The target was an amidohydrolase from Pseudomonadota, possibly a single domain of it.

Target sequence: MIGAHLYPHWFDLPPDHAKYYPFYAKCCELGVPIQMQVGQSMVYAKEQPMRSVGRPILLDGIACDFPELKLIGIHVGIPWTDEMIAMAWKHENVFIGSDAHSPKYWPPAFVNYINSYGQDKVLFGTDFPVLGFKRTMDEVLALGLRADPLRKFLRDNALRVYAIK

Starting minibinder: MKTFEEKAQELFEQFAEEARDWFREKSGNEDLEVTVRPYYFYSLGGLSAIFILSVPDDDDDDDDDDIVMIVHFHFP

Backbone model:
């Protein structure tokens, strides 16, 4: 098992709720990173609509309380990408997953972050089958990222964060 | 009804086929070997995984022929 995943929207509890802390402590014990579903939930169930409980700013307390825990805020943190970038910038243990949203719709500040001072912080993803591999790769390559940030984004960051050899 | 594992295997196979097609198209080599390896997560609220894609690097003497792709997916 290479990591853990938490879906706070599914449980209708924000990610900093005390009920999750035993899970975070276990991940620290196991030395595995957590993917955190943050940003808005686009899931709609007419009979049981899902609340968006995961603003990226809520990762701040978790990252302070568990400094050895690697936290990956996924889905670009959209529509609060500025909060997601702020968390990744502030905390050594916070990273960003770039899945679920087509690269051509990423906020310009996020593209600049990948290509500049955030080049060690962002991991490529698709959230397949939400986005297909072909479209996502073609759109990433069209962004015009510099060679070193692009290699980190597509490869090096994930290998380091997940400790894959 | 399909099990959790059977659904995960189907998603892996669909992803692998799409990724293989893309690399073969871009390289112009219909026989390009593309290895796809799944790594699974312990998930609260569904299934999550990453898939690691490996392709031969043409005419490069470095050992950086792997491309790591994070394909996050989940279902309840």
């Amino acid at each position: 098992m290479i990591g853990a995943h938490l879906y706070p929207h599914w449980f209708d509890l924000p990610p900093d709720h005390a009920k999750y802390y035993p899970f975070y402590a276990k991940c620290c014990e196991l030395g595995v990173p957590i993917q955190m579903q943050v940003g808005q939930s686009m899931v709609y169930a007419k009979e049981q609509p899902m609340r968006s409980v995961g603003r990226p700013i809520l990762l701040d307390g978790i990252a302070c309380d568990f400094p050895e825990l690697k936290l990956i805020g996924i889905h670009v943190g959209i529509p609060w990408t500025d909060e997601m970038i702020a968390m990744a910038w502030k905390h050594e243990n916070v990273f960003i997953g770039s899945d679920a949203h087509s690269p051509k719709y990423w906020p310009p500040a996020f593209v600049n972050y990948i290509n500049s001072y955030g080049q060690d912080k962002v991991l490529f993803g698709t959230d397949f089958p939400v986005l297909g591999f072909k479209r996502t790769m073609d759109e990433v390559l069209a962004l015009g990222l510099r060679a070193d940030p692009l290699r980190k984004f597509l490869r090096d960051n994930a290998l380091r964060v997940y400790a894959i050899k | 009804m399909k099990t959790f594992e059977e659904k995960a295997q189907e998603l892996f196979e669909q992803f692998a086929e799409e990724a293989r097609d893309w690399f073969r198209e871009k390289s112009g080599n219909e026989d390009l070997e593309v290895t796809v390896r799944p790594y699974y997560f312990y998930s609260l609220g569904g299934l999550s995984a990453i898939f690691i894609l490996s392709v031969p690097d043409d005419d490069d003497d470095d050992d950086d022929d792997d491309i790591v792709m994070i394909v996050h997916f989940h279902f309840p």

All structures and binding effects described here were computed, and experiments might show otherwise.

## Variant 1: F15M/E18A

In the binder's helix, F15 packed against target F128 and F133, while E18 touched G132 and F133 and hydrogen-bonded to the F133 backbone. Versus the starting design, F15M/E18A was predicted to be an equally good binder, and was not kept. Methionine reached both target rings, probably substituting adequately for phenylalanine, while alanine only grazed F133.

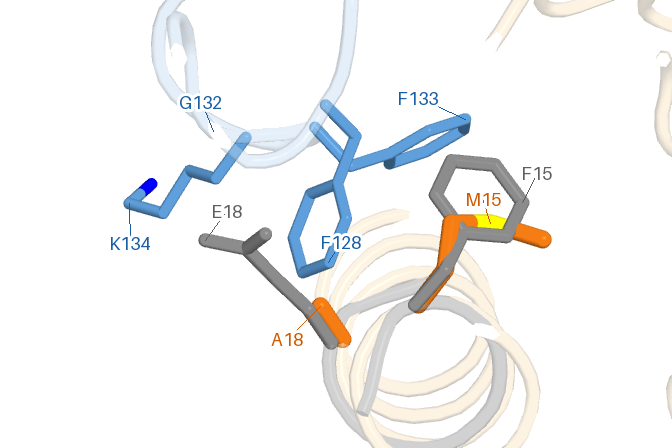
F15M/E18A near target F128, G132 and F133, with old side chains gray, new ones orange and target residues blue. Dashes in these pictures mark polar contacts in a single prediction; the text follows the consensus of the predictions, so the two can differ.

## Variant 2: A19D/Y42K

The binder's helical A19 lay against target F133, and its loop residue Y42 against target M1 and F23. Introducing A19D/Y42K decreased predicted affinity, so the starting design remained the running best. Lysine kept the backbone bonds to target G3 and H5 but lost F23, and aspartate placed a charge against F133. Either could have spoiled a nonpolar contact.

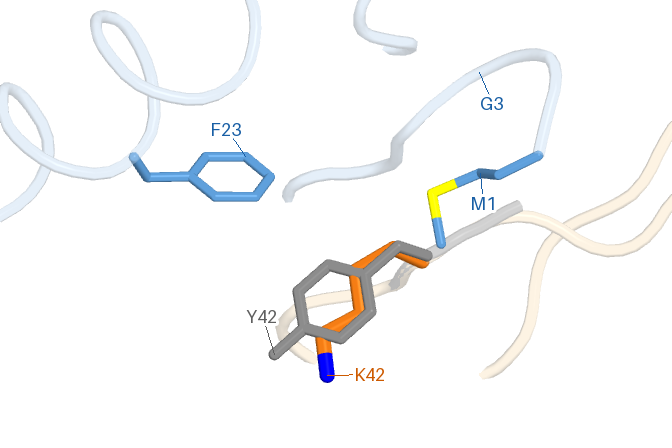
Y42K with target M1, G3 and F23.

## Variant 3: Y42F/H72N

Binder Y42 rested on target M1 and F23. H72, in the third strand, hydrogen-bonded to target H5 and Q35 and paired its backbone with D127 and F128. The Y42F/H72N variant was predicted to bind more tightly and became the running best. Phenylalanine preserved the tyrosine's contacts, suggesting that the hydroxyl was dispensable. Asparagine bonded to target D99 and, through its backbone, D127, while binder G45 gained a backbone bond to H5. The small amide may have suited this polar site, though neither change was tested alone.

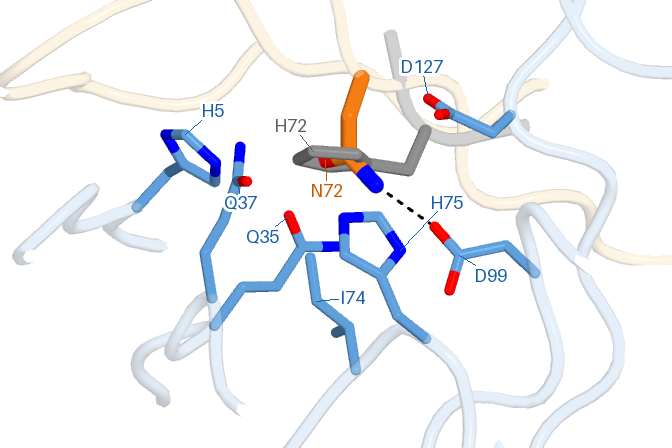
H72N among target H5, Q35, D99 and D127.

## Variant 4: G45L/V68W

The binder's loop residue G45 made a backbone bond to target H5, and V68, in the third strand, paired with L154 and touched A158. When G45L/V68W was modeled, the complex was destabilized, and both changes were dropped. Leucine reached target Y7, W10 and F11, and tryptophan lay on R155 and L159. However, both original backbone bonds disappeared, as did that between binder L44 and target H5. Added bulk apparently came at the expense of backbone pairing.

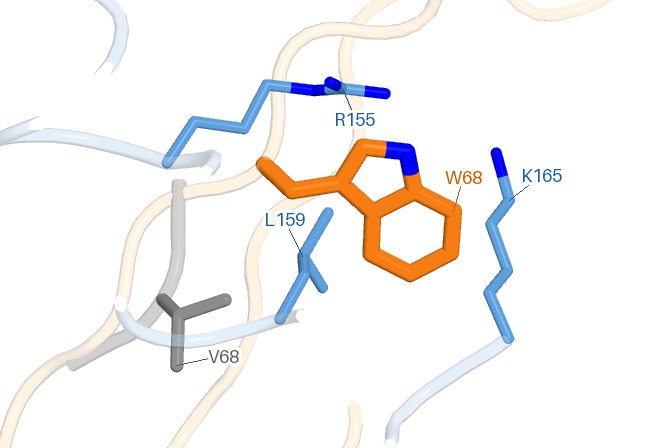
V68W near target R155 and L159, with the old binder superimposed on the new pose.

## Variant 5: I50V

I50, in the binder's second strand, packed against target Y162. With I50V, predicted affinity held, and the running best stood. Valine touched both Y162 and I2, so the shorter branched side chain seemed sufficient.

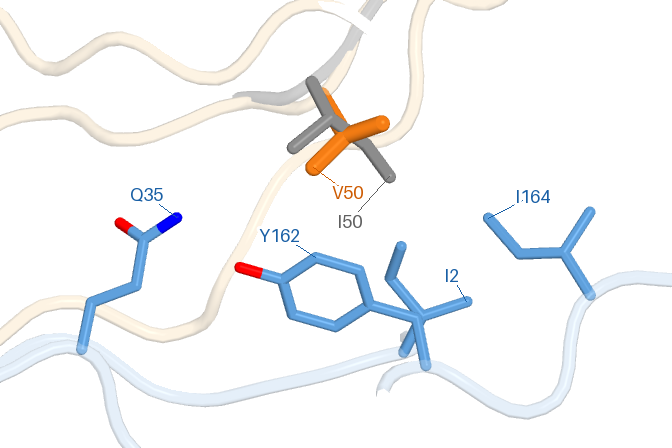
I50V beside target I2 and Y162.

## Variant 6: I67F

I67, in the binder's third strand, rested on target F124 and M137. Predicted binding was essentially unaffected by I67F, which was not retained. Phenylalanine found no lasting contact, but new hydrogen bonds elsewhere, including backbone pairing of binder I70 with target F124, may have compensated.

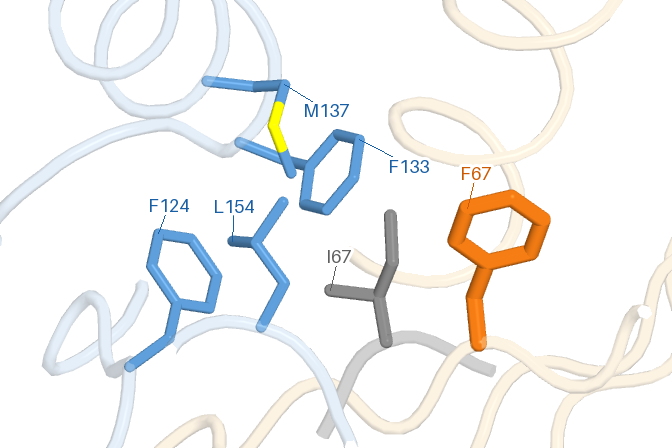
I67F near target F124, F133 and M137.

## Variant 7: Y40P

Y40, in the binder's first strand, paired its backbone with target I2. The Y40P variant was predicted to be the stronger binder and became the running best. Proline made no steady target contact, although binder V71 now touched G125, P76 touched W10, and E18 shifted its packing to F128. The contacts did not clearly explain the gain. Proline may have stiffened the backbone ahead of the binding loop.

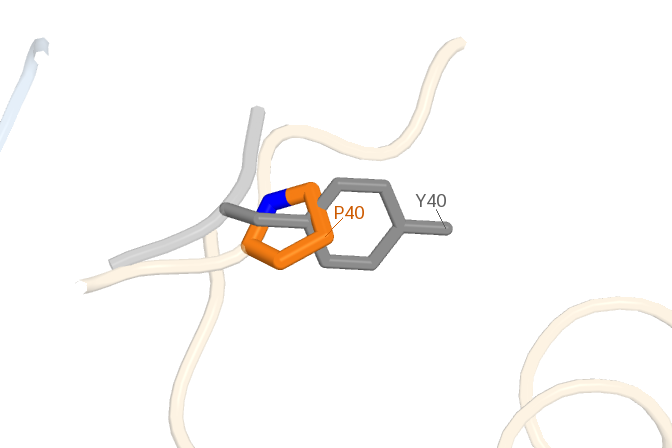
Y40P, with no target residue close enough to be drawn.

## Variant 8: F15L/I67L

Binder F15 packed against target T126, F128 and F133, and I67 made a backbone bond to R155. Introducing F15L/I67L lowered predicted affinity, and the pair was discarded. L15 lost T126. L67 settled against target F133, M137 and L154, but binder I70 lost its pairing with L154 and V71 its contact with F124. A displaced third strand may have outweighed the new packing.

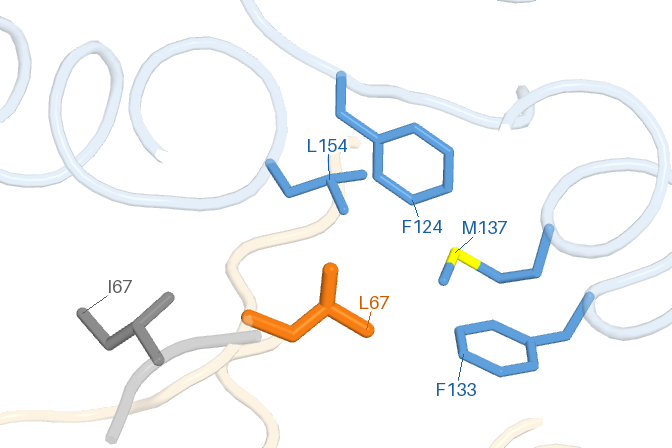
I67L near target F133, M137 and L154, with the old binder superimposed on the new pose.

## Variant 9: F15W/F23I/G45S

In the binder, helical F15 and F23 both touched target F133, and G45 bonded through its backbone to H5. The F15W/F23I/G45S variant was predicted to bind far more loosely and was set aside. The pose shifted, W15 lost target T126, and I23 lost steady contact. Serine touched target Y7 and W10, but binder L44 no longer paired with H5 or Y7. This echoed the earlier replacement of G45, although the helix changes could also have contributed.

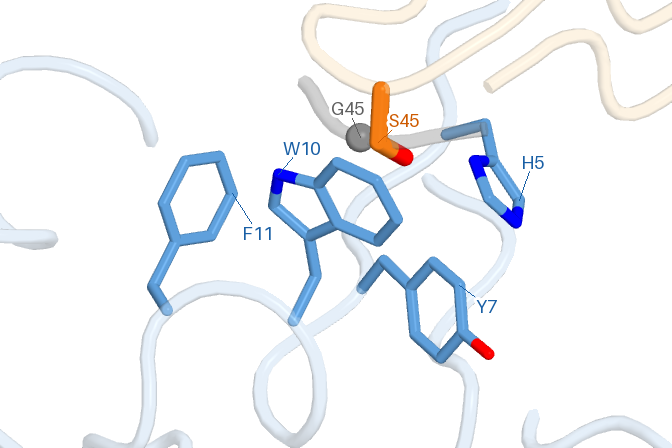
G45S near target H5, Y7 and W10.

## Variant 10: L11Y/L44M

The binder's helical L11 touched target P129. L44, in the loop, packed against target L6, F11 and F23 and paired with H5 and Y7. When L11Y/L44M was modeled, the complex was about as stable as before, and the running best remained. Tyrosine still touched P129. Methionine lost L6 but preserved the other contacts, including the backbone bonds, which probably explained why it was tolerated.

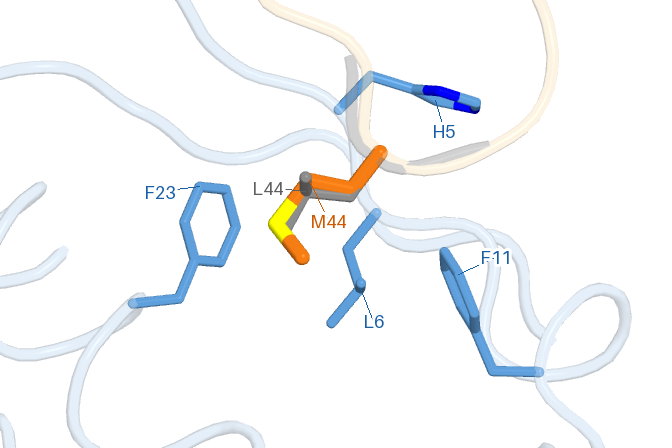
L44M with target H5, L6, F11 and F23.

## Variant 11: L44I/G45L

Binder L44 and G45 together held the loop against the target's H5 and Y7. As a result of L44I/G45L, predicted affinity fell sharply, and neither change was kept. The pose shifted and both residues lost their backbone bonds. Isoleucine retained only target F11, while leucine touched Y7 and W10. Branching near the backbone at 44, the loss of glycine's flexibility at 45, or both may have distorted the loop.

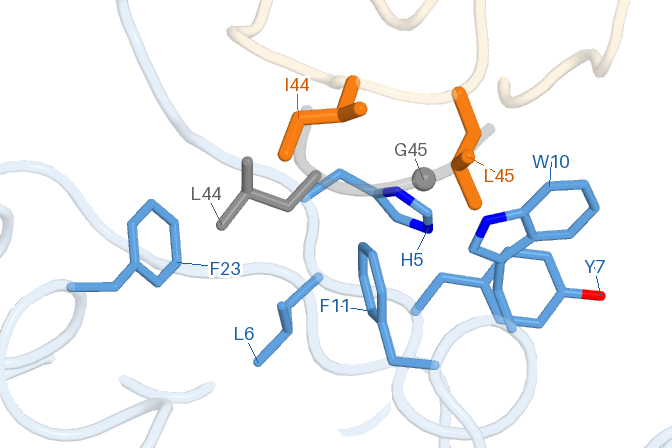
L44I/G45L near target H5, Y7, W10 and F11.

## Variant 12: Q14A/E18D

On the binder's helix, Q14 and E18 both touched target F128, and E18 hydrogen-bonded to the F133 backbone. Predicted binding was enhanced by Q14A/E18D, which became the running best. Alanine still touched F128, while aspartate kept the glutamate's contacts and added packing against F133. Shorter side chains may have fitted these rings more snugly, but the individual contributions were not separated.

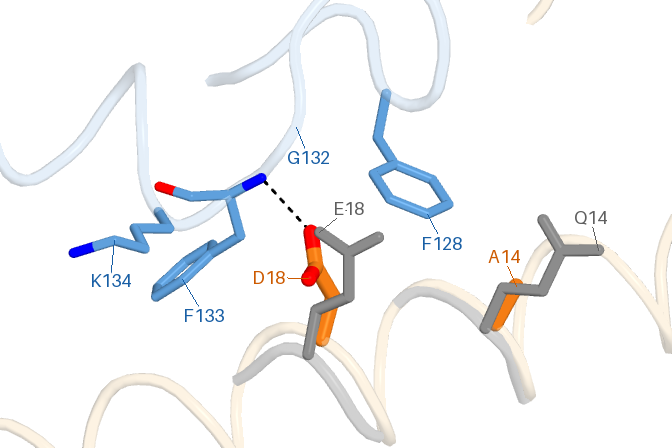
Q14A/E18D beside target F128 and F133.

## Variant 13: I52V

I52, in the binder's second strand, packed against target I164. Versus the running best, I52V was predicted to be the weaker binder and was dropped. Valine scarcely reached I164, and hydrogen bonds to target H5, Y7 and Q37 were lost elsewhere. Unlike position 50, this site seemed to need isoleucine's extra length.

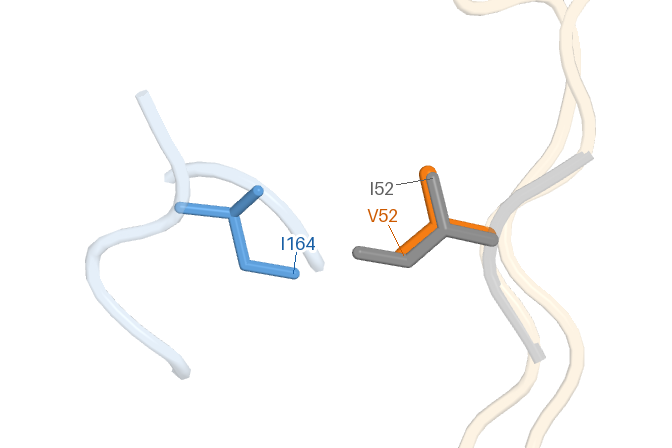
I52V beside target I164.

## Variant 14: G46E

The binder's loop residue G46 only brushed target Y7 and W10. Introducing G46E greatly decreased predicted affinity, leaving the running best in place. Glutamate packed on Y7 and hydrogen-bonded to Q37, but sat close to the target's negatively charged D127, and binder S43 lost its bond to H5. Charge repulsion, perhaps with strain from replacing glycine, was the likely cost.

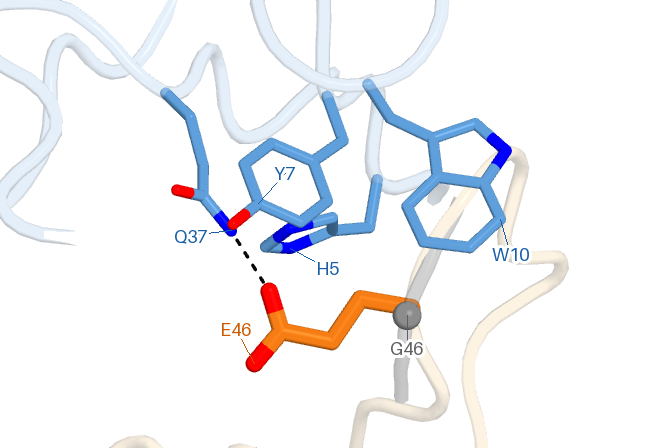
G46E near target H5, Y7, W10 and Q37.

## Variant 15: F41I/I50V/V55P

The binder's loop residue F41 contacted target I2, G3, A4, Q35 and Y162, and I50 touched I2 and Y162. V55, in another loop, had no steady contact. The F41I/I50V/V55P variant was predicted to bind more tightly and was kept. I41 retained G3, A4 and Y162, V50 retained Y162, and P55 stayed off the target. The pose shifted: binder P40 paired with target I2 and D63 bonded to R155, while L11 lost P129. Since I50V alone had been neutral earlier, the smaller side chain at 41 or a stiffer loop at 55 may have helped, but neither was isolated.

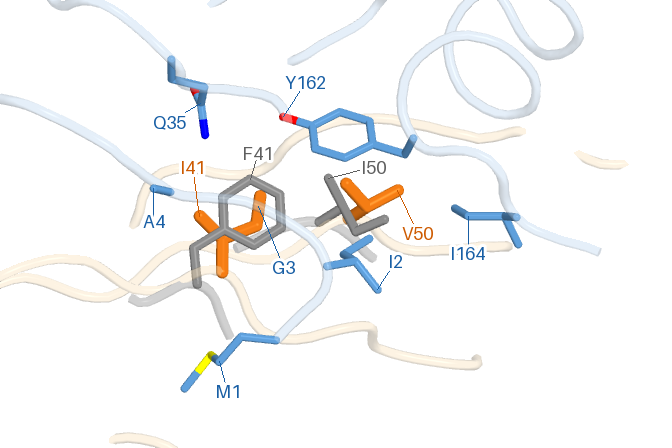
F41I and I50V near target I2, G3, A4 and Y162.

## The overall best

Variant 15 was the overall best, carrying Q14A/E18D/Y40P/F41I/Y42F/I50V/V55P/H72N. It was predicted to bind far better than the starting design, with a confidently modeled interface.

Final sequence: MKTFEEKAQELFEAFAEDARDWFREKSGNEDLEVTVRPYPIFSLGGLSAVFILSPPDDDDDDDDDDIVMIVNFHFP

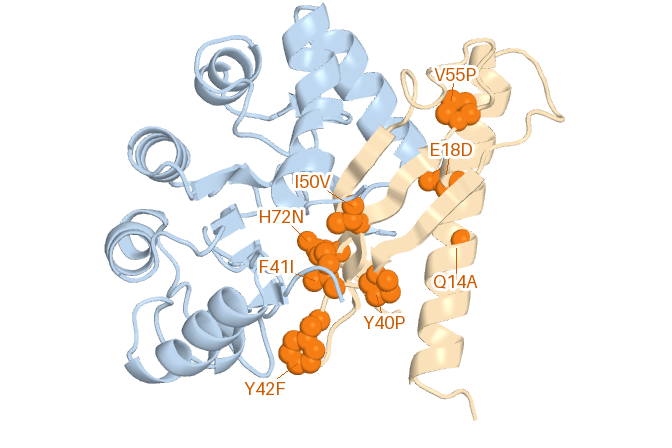
The final complex, with the target pale blue, the binder pale orange and side chains that differ from the start as orange spheres.

## What the target wanted

The predictions favored a binder whose helix covered target F128 and F133, with a nonpolar F15 and short side chains at 14, 18 and 19. Beside these, the unchanged W22 packed on target F133, M137 and L141, while E25 and K26 formed salt bridges with K134 and D138.

They also favored backbone pairing, both of binder 40 and 42 with the target's N-terminal stretch and of the third strand with target F124 to F128 and L154. The preferred side chains were proline at 40, an aromatic ring at 42, branched nonpolar residues at 41 and 50 against target Y162, isoleucine at 52 against I164, and asparagine at 72 near Q35 and D99. Several of these preferences rested on combined changes.

The changes to avoid were shortening I52, placing an acid at 46 near target D127 and, less certainly, replacing G45 or putting charges at 19 and 42. New side-chain contacts generally did not make up for lost backbone pairing.